Designing a minibinder for an Omp19 domain-containing protein

The target is the alkaline proteinase inhibitor/outer membrane lipoprotein Omp19 domain-containing protein from Alphaproteobacteria.

Target sequence: MTDARAKLAAMLAGALVLTACTPPSAASELQGQALPVDQVAGYWALSEAGGDARCQLSLANLIIDGVRPVLAERCTIPAIAAAKSWRATTSGFELLGGDGAVVMTFRRTGVDAFEEASGRYRLSRAPIS

Starting binder sequence: NEKNLTKEEAYEALIKMMIDLQRYKRESGGDSEYYDQKLHLIRLFFKALTGKDVDEEVKELEQ

A model of the two together, with the target as the first chain:
């Protein structure tokens, strides 16, 4: 009467729990941690769903005077003019104004993709050259 | 990894990052959308922070 099968089943169940490698965004949500800033920082194209408005956004991975700066180029989205900094959240990131108020909220939708909370804007990789 | 910088510290950090990333790009064989994106970001933020061109600042240090 050996419990080799019970040990194997227990190891599989434990391995399933231990080897349940979740995407970084899912792991962040399970533990309440913000997304890794390296996954959010970078150069992004922001575009309007069903329209022509756009910006190029640069999200810095440095903290300068207490904030991670954001810069916009060639921007036709008026609300972005207020955005001065950003912070990662458990499901995406937020753009912040100079007073720290939230200007826009983004949720991660893929490895290199975010969507603005109301579905008006999408972020994707920006071309470099 | 989350060090808060003064503007003066950020000036020096961005120059060092520019030099290091240009070297890493050369050592990686030059195919580097990854490095090119990071170099682009450094150029933008250095210009926004200082009003100067980081490439010119690096060139002067190497002279």
């Amino acid at each position: 009467m050996t419990d080799a099968r019970a040990k194997l089943a227990a190891m599989l169940a434990g391995a399933l729990v231990l080897t349940a490698c979740t995407p970084p965004s899912a792991a962040s949500e399970l533990q309440g941690q913000a997304l890794p800033v390296d996954q959010v920082a970078g150069y992004w194209a922001l575009s309007e769903a069903g329209g022509d408005a756009r910006c190029q956004l640069s999200l810095a991975n440095l903290i300068i005077d207490g904030v991670r700066p954001v810069l916009a180029e060639r921007c036709t989205i008026p609300a972005i003019a207020a955005a001065k900094s950003w912070r990662a959240t458990t499901s995406g990131f937020e753009l912040l104004g100079g007073d720290g108020a939230v200007v826009m909220t983004f949720r991660r939708t893929g490895v290199d993709a975010f969507e603005e909370a109301s579905g008006r804007y999408r972020l994707s990789r920006a071309p470099i050259s | 990894n989350e060090k808060n910088l003064t503007k003066e510290e950020a000036y020096e950090a961005l120059i060092k990052m520019m030099i290091d990333l240009q070297r890493y790009k050369r050592e990686s064989g030059g195919d580097s959308e990854y490095y090119d994106q990071k170099l682009h970001l450094i150029r933008l933020f250095f210009k926004a922070l200082t009003g100067k061109d980081v490439d010119e600042e690096v060139k002067e240090l190497e002279q």

Every structure and binding effect described here is predicted by computation rather than measured.

1. What does Phe45Thr, in the binder's second helix, do to the starting design? Prediction: It is expected to reduce affinity. Phe45 rests against target residues Ser58, Leu59, Ala60, Pro69, Val70 and Leu71, whereas threonine only grazes Ala60. Nearby packing also shifts, but the likely cost is leaving this mostly nonpolar patch uncovered. The starting sequence remains the working design.

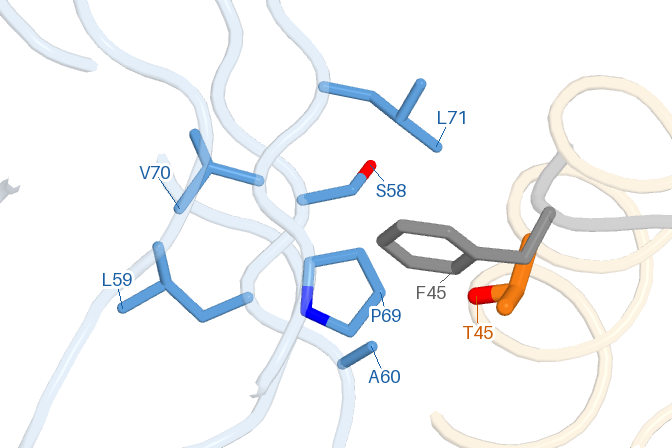
Phe45Thr beside target Ser58 to Ala60 and Pro69 to Leu71, with the old side chain gray, the new one orange and target residues blue. Only one of the repeated predictions is pictured each time, with dashes for its possible hydrogen bonds; some don't hold up in repeat predictions, and the text doesn't count them.

2. How does Leu44Lys, one position earlier, fare? Prediction: It is predicted to strengthen binding. Leucine lies against the target's Glu73 without answering its negative charge. Lysine keeps that contact, adds a salt bridge to Glu73 and reaches target Tyr43, which plausibly explains the gain. Lys44 enters the working design.

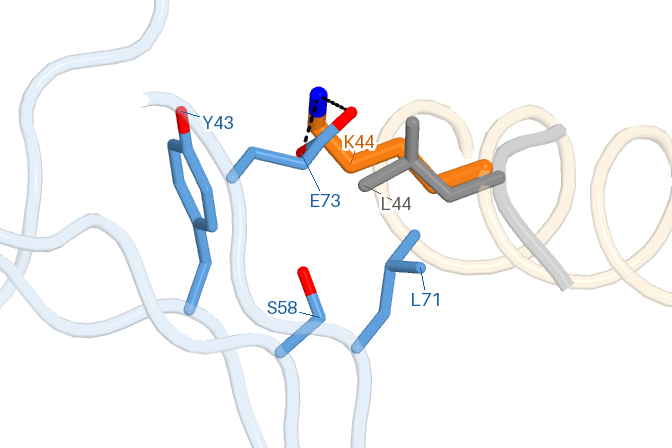
Leu44Lys with target Tyr43, Ser58, Leu71 and Glu73.

3. What happens with Lys7Leu/Lys44Leu/Phe45Val? Prediction: This mutant comes out far behind the working design. In the first helix, residue 7 trades target Asp65 for Ile64. Leu44 gives up the salt bridge, and Val45 keeps only Ala60 of the target patch. These last changes echo the earlier mutants, though their shares of the loss cannot be separated.

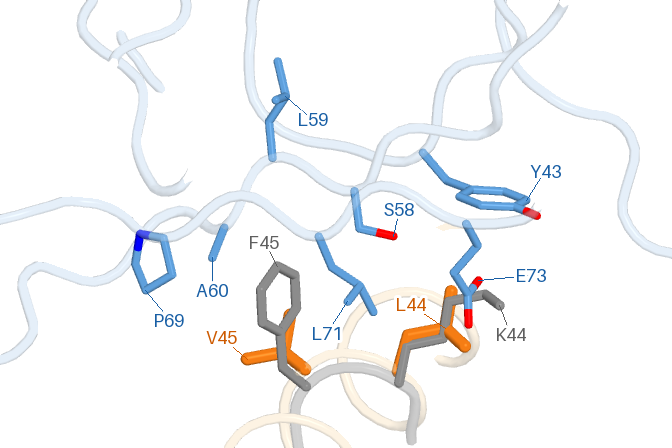
Phe45Val and Lys44Leu near target Tyr43, Ala60, Leu71 and Glu73.

4. What about Phe45Arg alone? Prediction: It is expected to hurt greatly. The model finds no reliable placement for the binder, so the new contacts are unknown. A charged group is probably costly to bury where the phenyl ring sits.

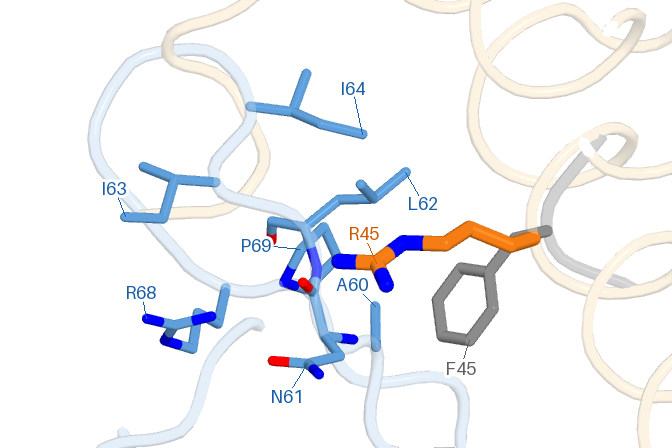
Phe45Arg, overlaid on the working design's pose, near target Ala60 to Ile64, Arg68 and Pro69.

5. Does Glu2Asp, in the binder's N-terminal loop, make a difference? Prediction: Expected affinity stays about the same. The shorter acid preserves the salt bridge to target Arg68, and added contact with target Ile63 brings no evident benefit. The working design keeps Glu2.

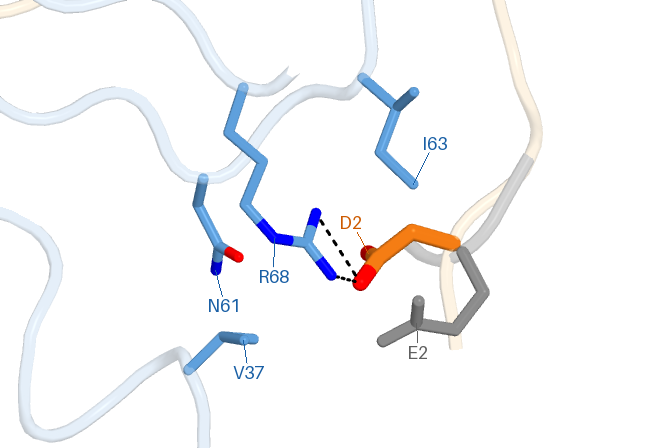
Glu2Asp with target Val37, Asn61, Ile63 and Arg68.

6. How does Glu2Leu/Lys3Glu/Asp36Ser compare? Prediction: The combination is predicted to weaken binding. Leu2 exchanges the salt bridge with target Arg68 for packing against target Leu62. Binder positions 3 and 36 only brush target Ile63 and Ile128, respectively, before and after. The lost charge pair is the likeliest cause, although it is not tested alone.

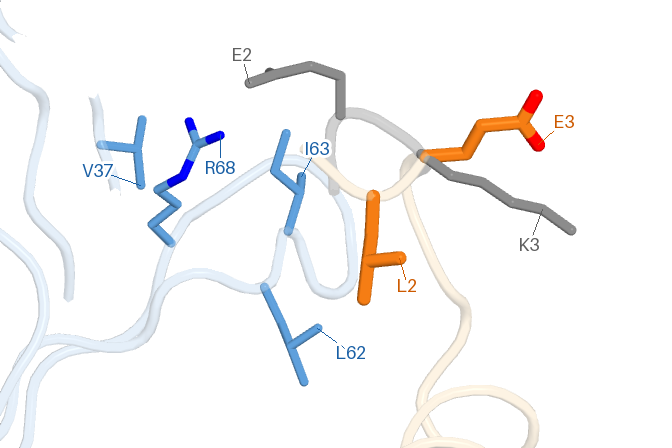
Glu2Leu and Lys3Glu with target Val37, Leu62, Ile63 and Arg68.

7. What follows from Glu2Asn/Leu41Arg/Phe45Tyr? Prediction: It is expected to reduce affinity sharply, and no dependable bound structure emerges. The mutations remove the acid facing target Arg68, put a charge where Leu41 meets target Gly42 and Ser58, and add a hydroxyl to the ring at 45. Any of these could contribute.

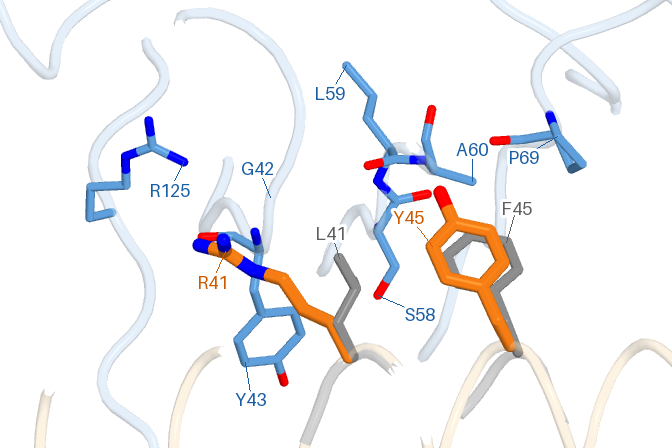
Phe45Tyr and Leu41Arg, overlaid on the working design's pose, near target Gly42, Tyr43, Ser58 and Pro69.

8. And Phe45Tyr by itself? Prediction: It comes out far behind. Tyrosine retains most of phenylalanine's packing, losing target Val70, and hydrogen bonds to the target backbone at Ser58, Ala60 and Pro69. Elsewhere, binder Gln37 loses its hydrogen bond to the backbone of target Ala126, and binder Lys44 ends up near the like charge of target Arg74. Accommodating the hydroxyl may disturb the interface more than the new bonds repay.

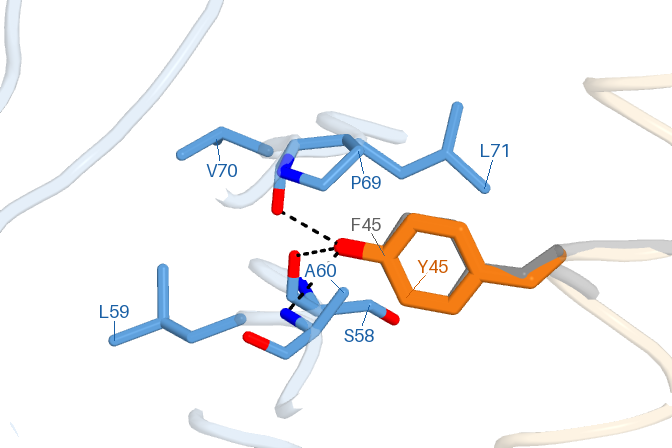
Phe45Tyr with target Ser58 to Ala60 and Pro69 to Leu71.

9. Where does Lys3Val/Lys7His/Gln37Tyr land? Prediction: This mutant is predicted to weaken binding considerably. Position 3 stays marginal, while His7 hydrogen bonds to target Asp65, which lysine only leans on. Tyr37 keeps contact with target Ile128 and adds Tyr43, but its hydrogen bond moves from the target backbone at Ala126 to that at Tyr43. That switch may matter, though the contacts do not clearly explain so large a loss.

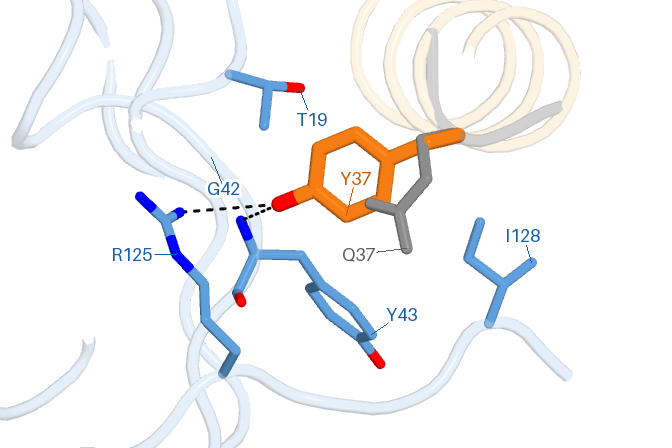
Gln37Tyr, with the earlier binder overlaid on the new pose, near target Gly42, Tyr43, Arg125 and Ile128.

10. What is the effect of Asn1Thr/Lys3Trp/Lys44Tyr? Prediction: It is expected to hurt badly, and the binder cannot be placed with confidence. Binder residues 1 and 3 hardly touch the target in the working design, so suspicion falls on Tyr44, which cannot form a salt bridge with target Glu73. The bulky Trp3 could also play a part.

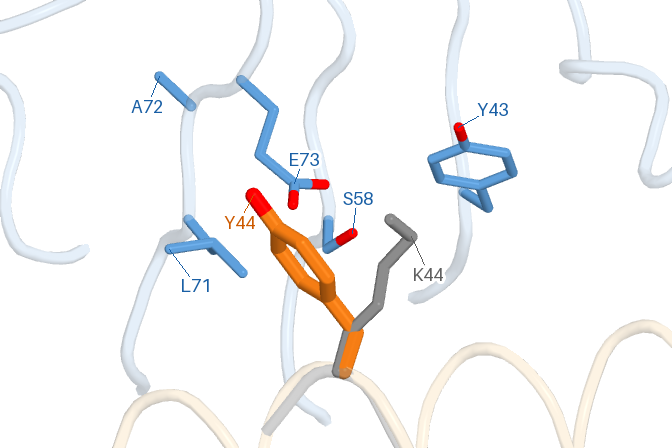
Lys44Tyr, overlaid on the working design's pose, near target Tyr43, Leu71 and Glu73.

11. How does the first helix respond to Met17Gln? Prediction: Modelled binding is essentially unchanged. Methionine lies against target Leu62, while glutamine only skims Asn61 and Leu62, suggesting that this packing contributes little. Met17 stays.

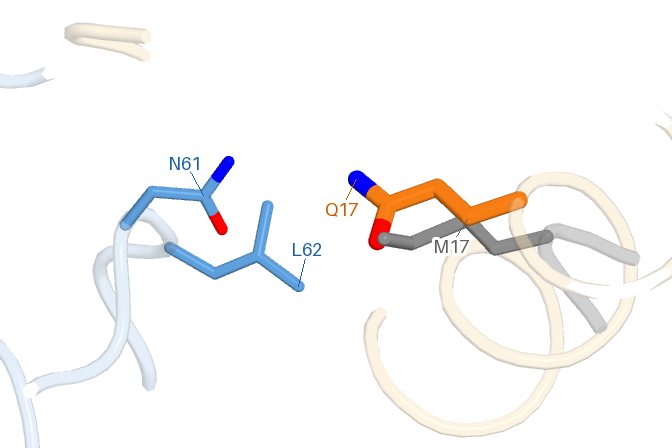
Met17Gln with target Asn61 and Leu62.

12. What does Leu14Tyr do in the same helix? Prediction: It is expected to enhance affinity. Leucine contacts target Leu62, and tyrosine spans both Leu62 and Ile64. The larger ring probably covers more of this hydrophobic target loop. Tyr14 joins Lys44 in the working design.

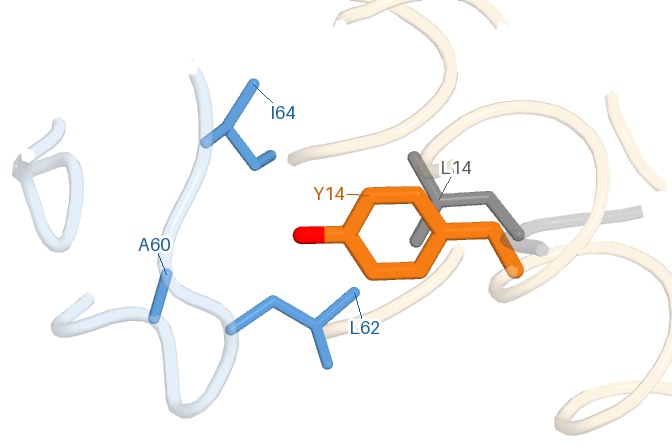
Leu14Tyr with target Ala60, Leu62 and Ile64.

13. What comes of Asn4Asp? Prediction: The mutant comes out about level. Like asparagine, aspartate sits against target Ile63 and hydrogen bonds to the target backbone at Asp65 and Gly66. Their similar shapes seem to matter more than the difference in charge. Asn4 is retained.

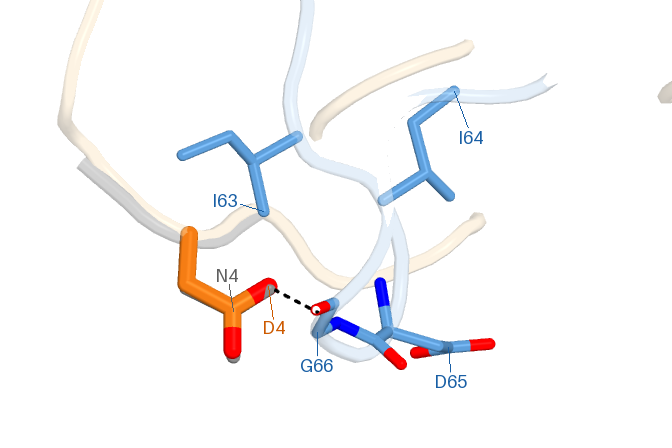
Asn4Asp with target Ile63, Ile64, Asp65 and Gly66.

14. How does Glu2Asp fare now that Tyr14 is present? Prediction: Again, computed binding hardly moves. Either acid pairs with target Arg68, so side-chain length appears unimportant between them. Glu2 remains.

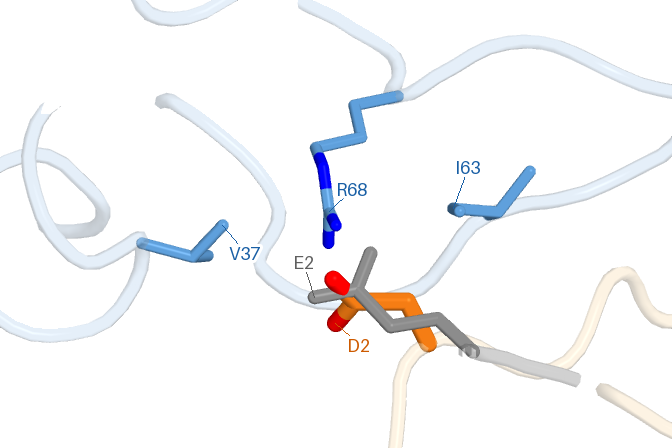
Glu2Asp, with the earlier binder overlaid on the new pose, near target Val37, Ile63 and Arg68.

15. What happens with Thr6Ser/Gln37Arg/His40Phe? Prediction: This mutant comes out ahead. Residue 6 remains at the fringe of target Ile64 and Asp65. Arg37 preserves glutamine's hydrogen bond to the backbone of target Ala126 and its contact with Ile128, while Phe40, like histidine, meets target Tyr43 and Ile128. A less polar ring may suit those neighbors, but the unchanged contacts do not explain the gain or single out a mutation. All three pass into the working design.

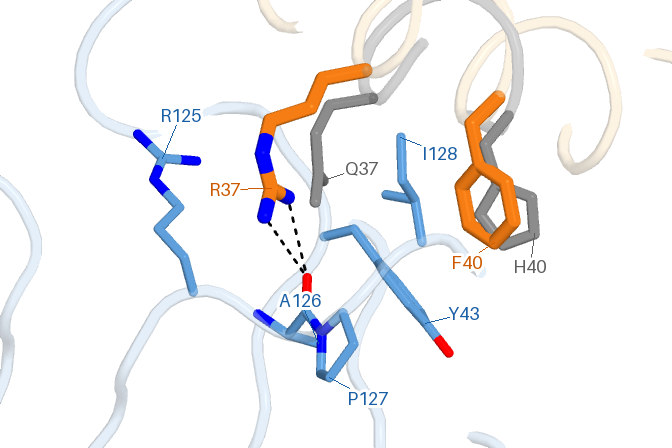
Gln37Arg and His40Phe with target Tyr43 and Arg125 to Ile128.

16. What about Ser6Ala/Arg37Lys/Phe40Leu at the same positions? Prediction: It is predicted to weaken binding severely, leaving no trustworthy pose to inspect. Losing the aromatic ring beside target Tyr43, or arginine's hydrogen-bonding geometry near target Ala126, could be responsible. So could removing the hydroxyl just before the binder's first helix.

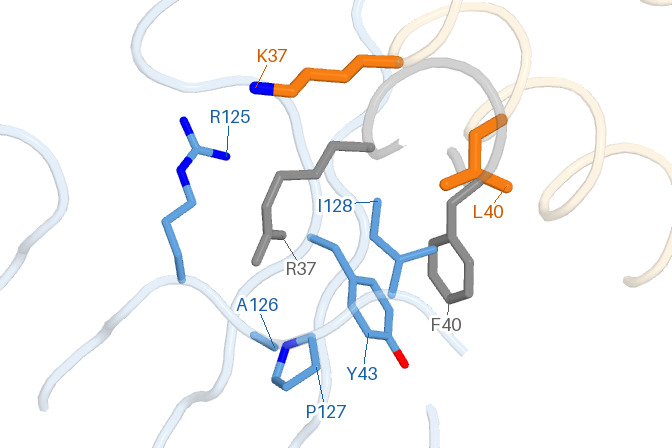
Arg37Lys and Phe40Leu with target Tyr43 and Arg125 to Ile128.

17. How does Asn1Trp/Ala10Ile/Phe45Thr compare? Prediction: It is expected to reduce affinity greatly. Trp1 makes no lasting contact, Ile10 meets target Ile64 as alanine does, and Thr45 retains only target Ala60. Binder Arg37 and Leu41 gain contact with target Arg125 and Ala41, respectively, but the N-terminal loop loses packing against target Leu62 and Ile63, along with Asn4's hydrogen bond to the backbone of target Asp65. Phe45Thr probably contributes, given its earlier result alone.

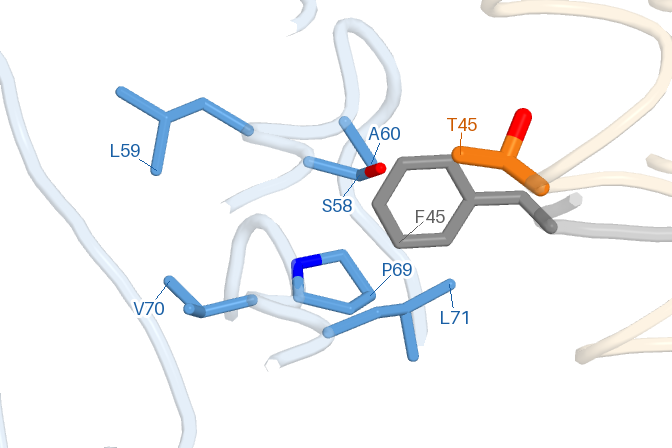
Phe45Thr with target Ser58 to Ala60 and Pro69 to Leu71.

The best design overall carries Thr6Ser/Leu14Tyr/Gln37Arg/His40Phe/Leu44Lys. It comes out far ahead of the starting design in the prediction, with a confidently modelled interface.

Final binder sequence: NEKNLSKEEAYEAYIKMMIDLQRYKRESGGDSEYYDRKLFLIRKFFKALTGKDVDEEVKELEQ

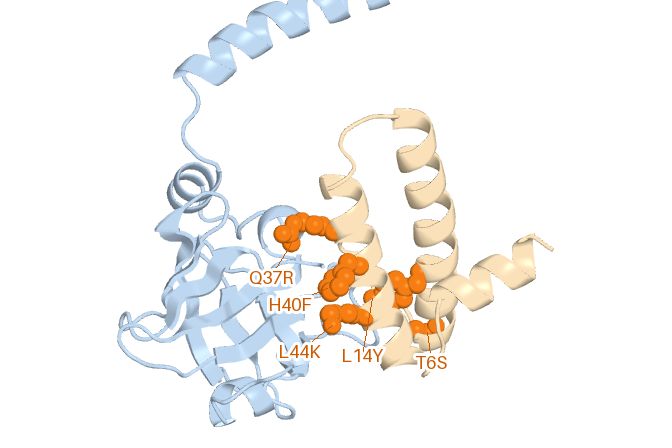
The whole final complex, with the target pale blue, the binder pale orange and side chains that differ from the start as orange spheres.

What does this target want from a binder? The predictions favor phenylalanine at binder position 45, covering target Ser58 to Ala60 and Pro69 to Leu71, flanked by the binder's nonpolar Leu41 and Ala48. They favor lysine at 44 opposite target Glu73, and tyrosine at 14 across target Leu62 and Ile64. Binder Arg37 and Phe40, facing target Tyr43, Ala126 and Ile128, are supported only as a set with Ser6. In the binder's N-terminal loop, Leu5 pairs backbone to backbone with target Ile63 and Asp65, either acid at 2 serves target Arg68, and asparagine or aspartate works at 4.

The predictions argue most clearly against replacing Phe45 with a small, charged or hydroxyl-bearing side chain, even one that adds hydrogen bonds. They also disfavor giving up the salt bridge at binder position 44 and, less certainly, the one at position 2.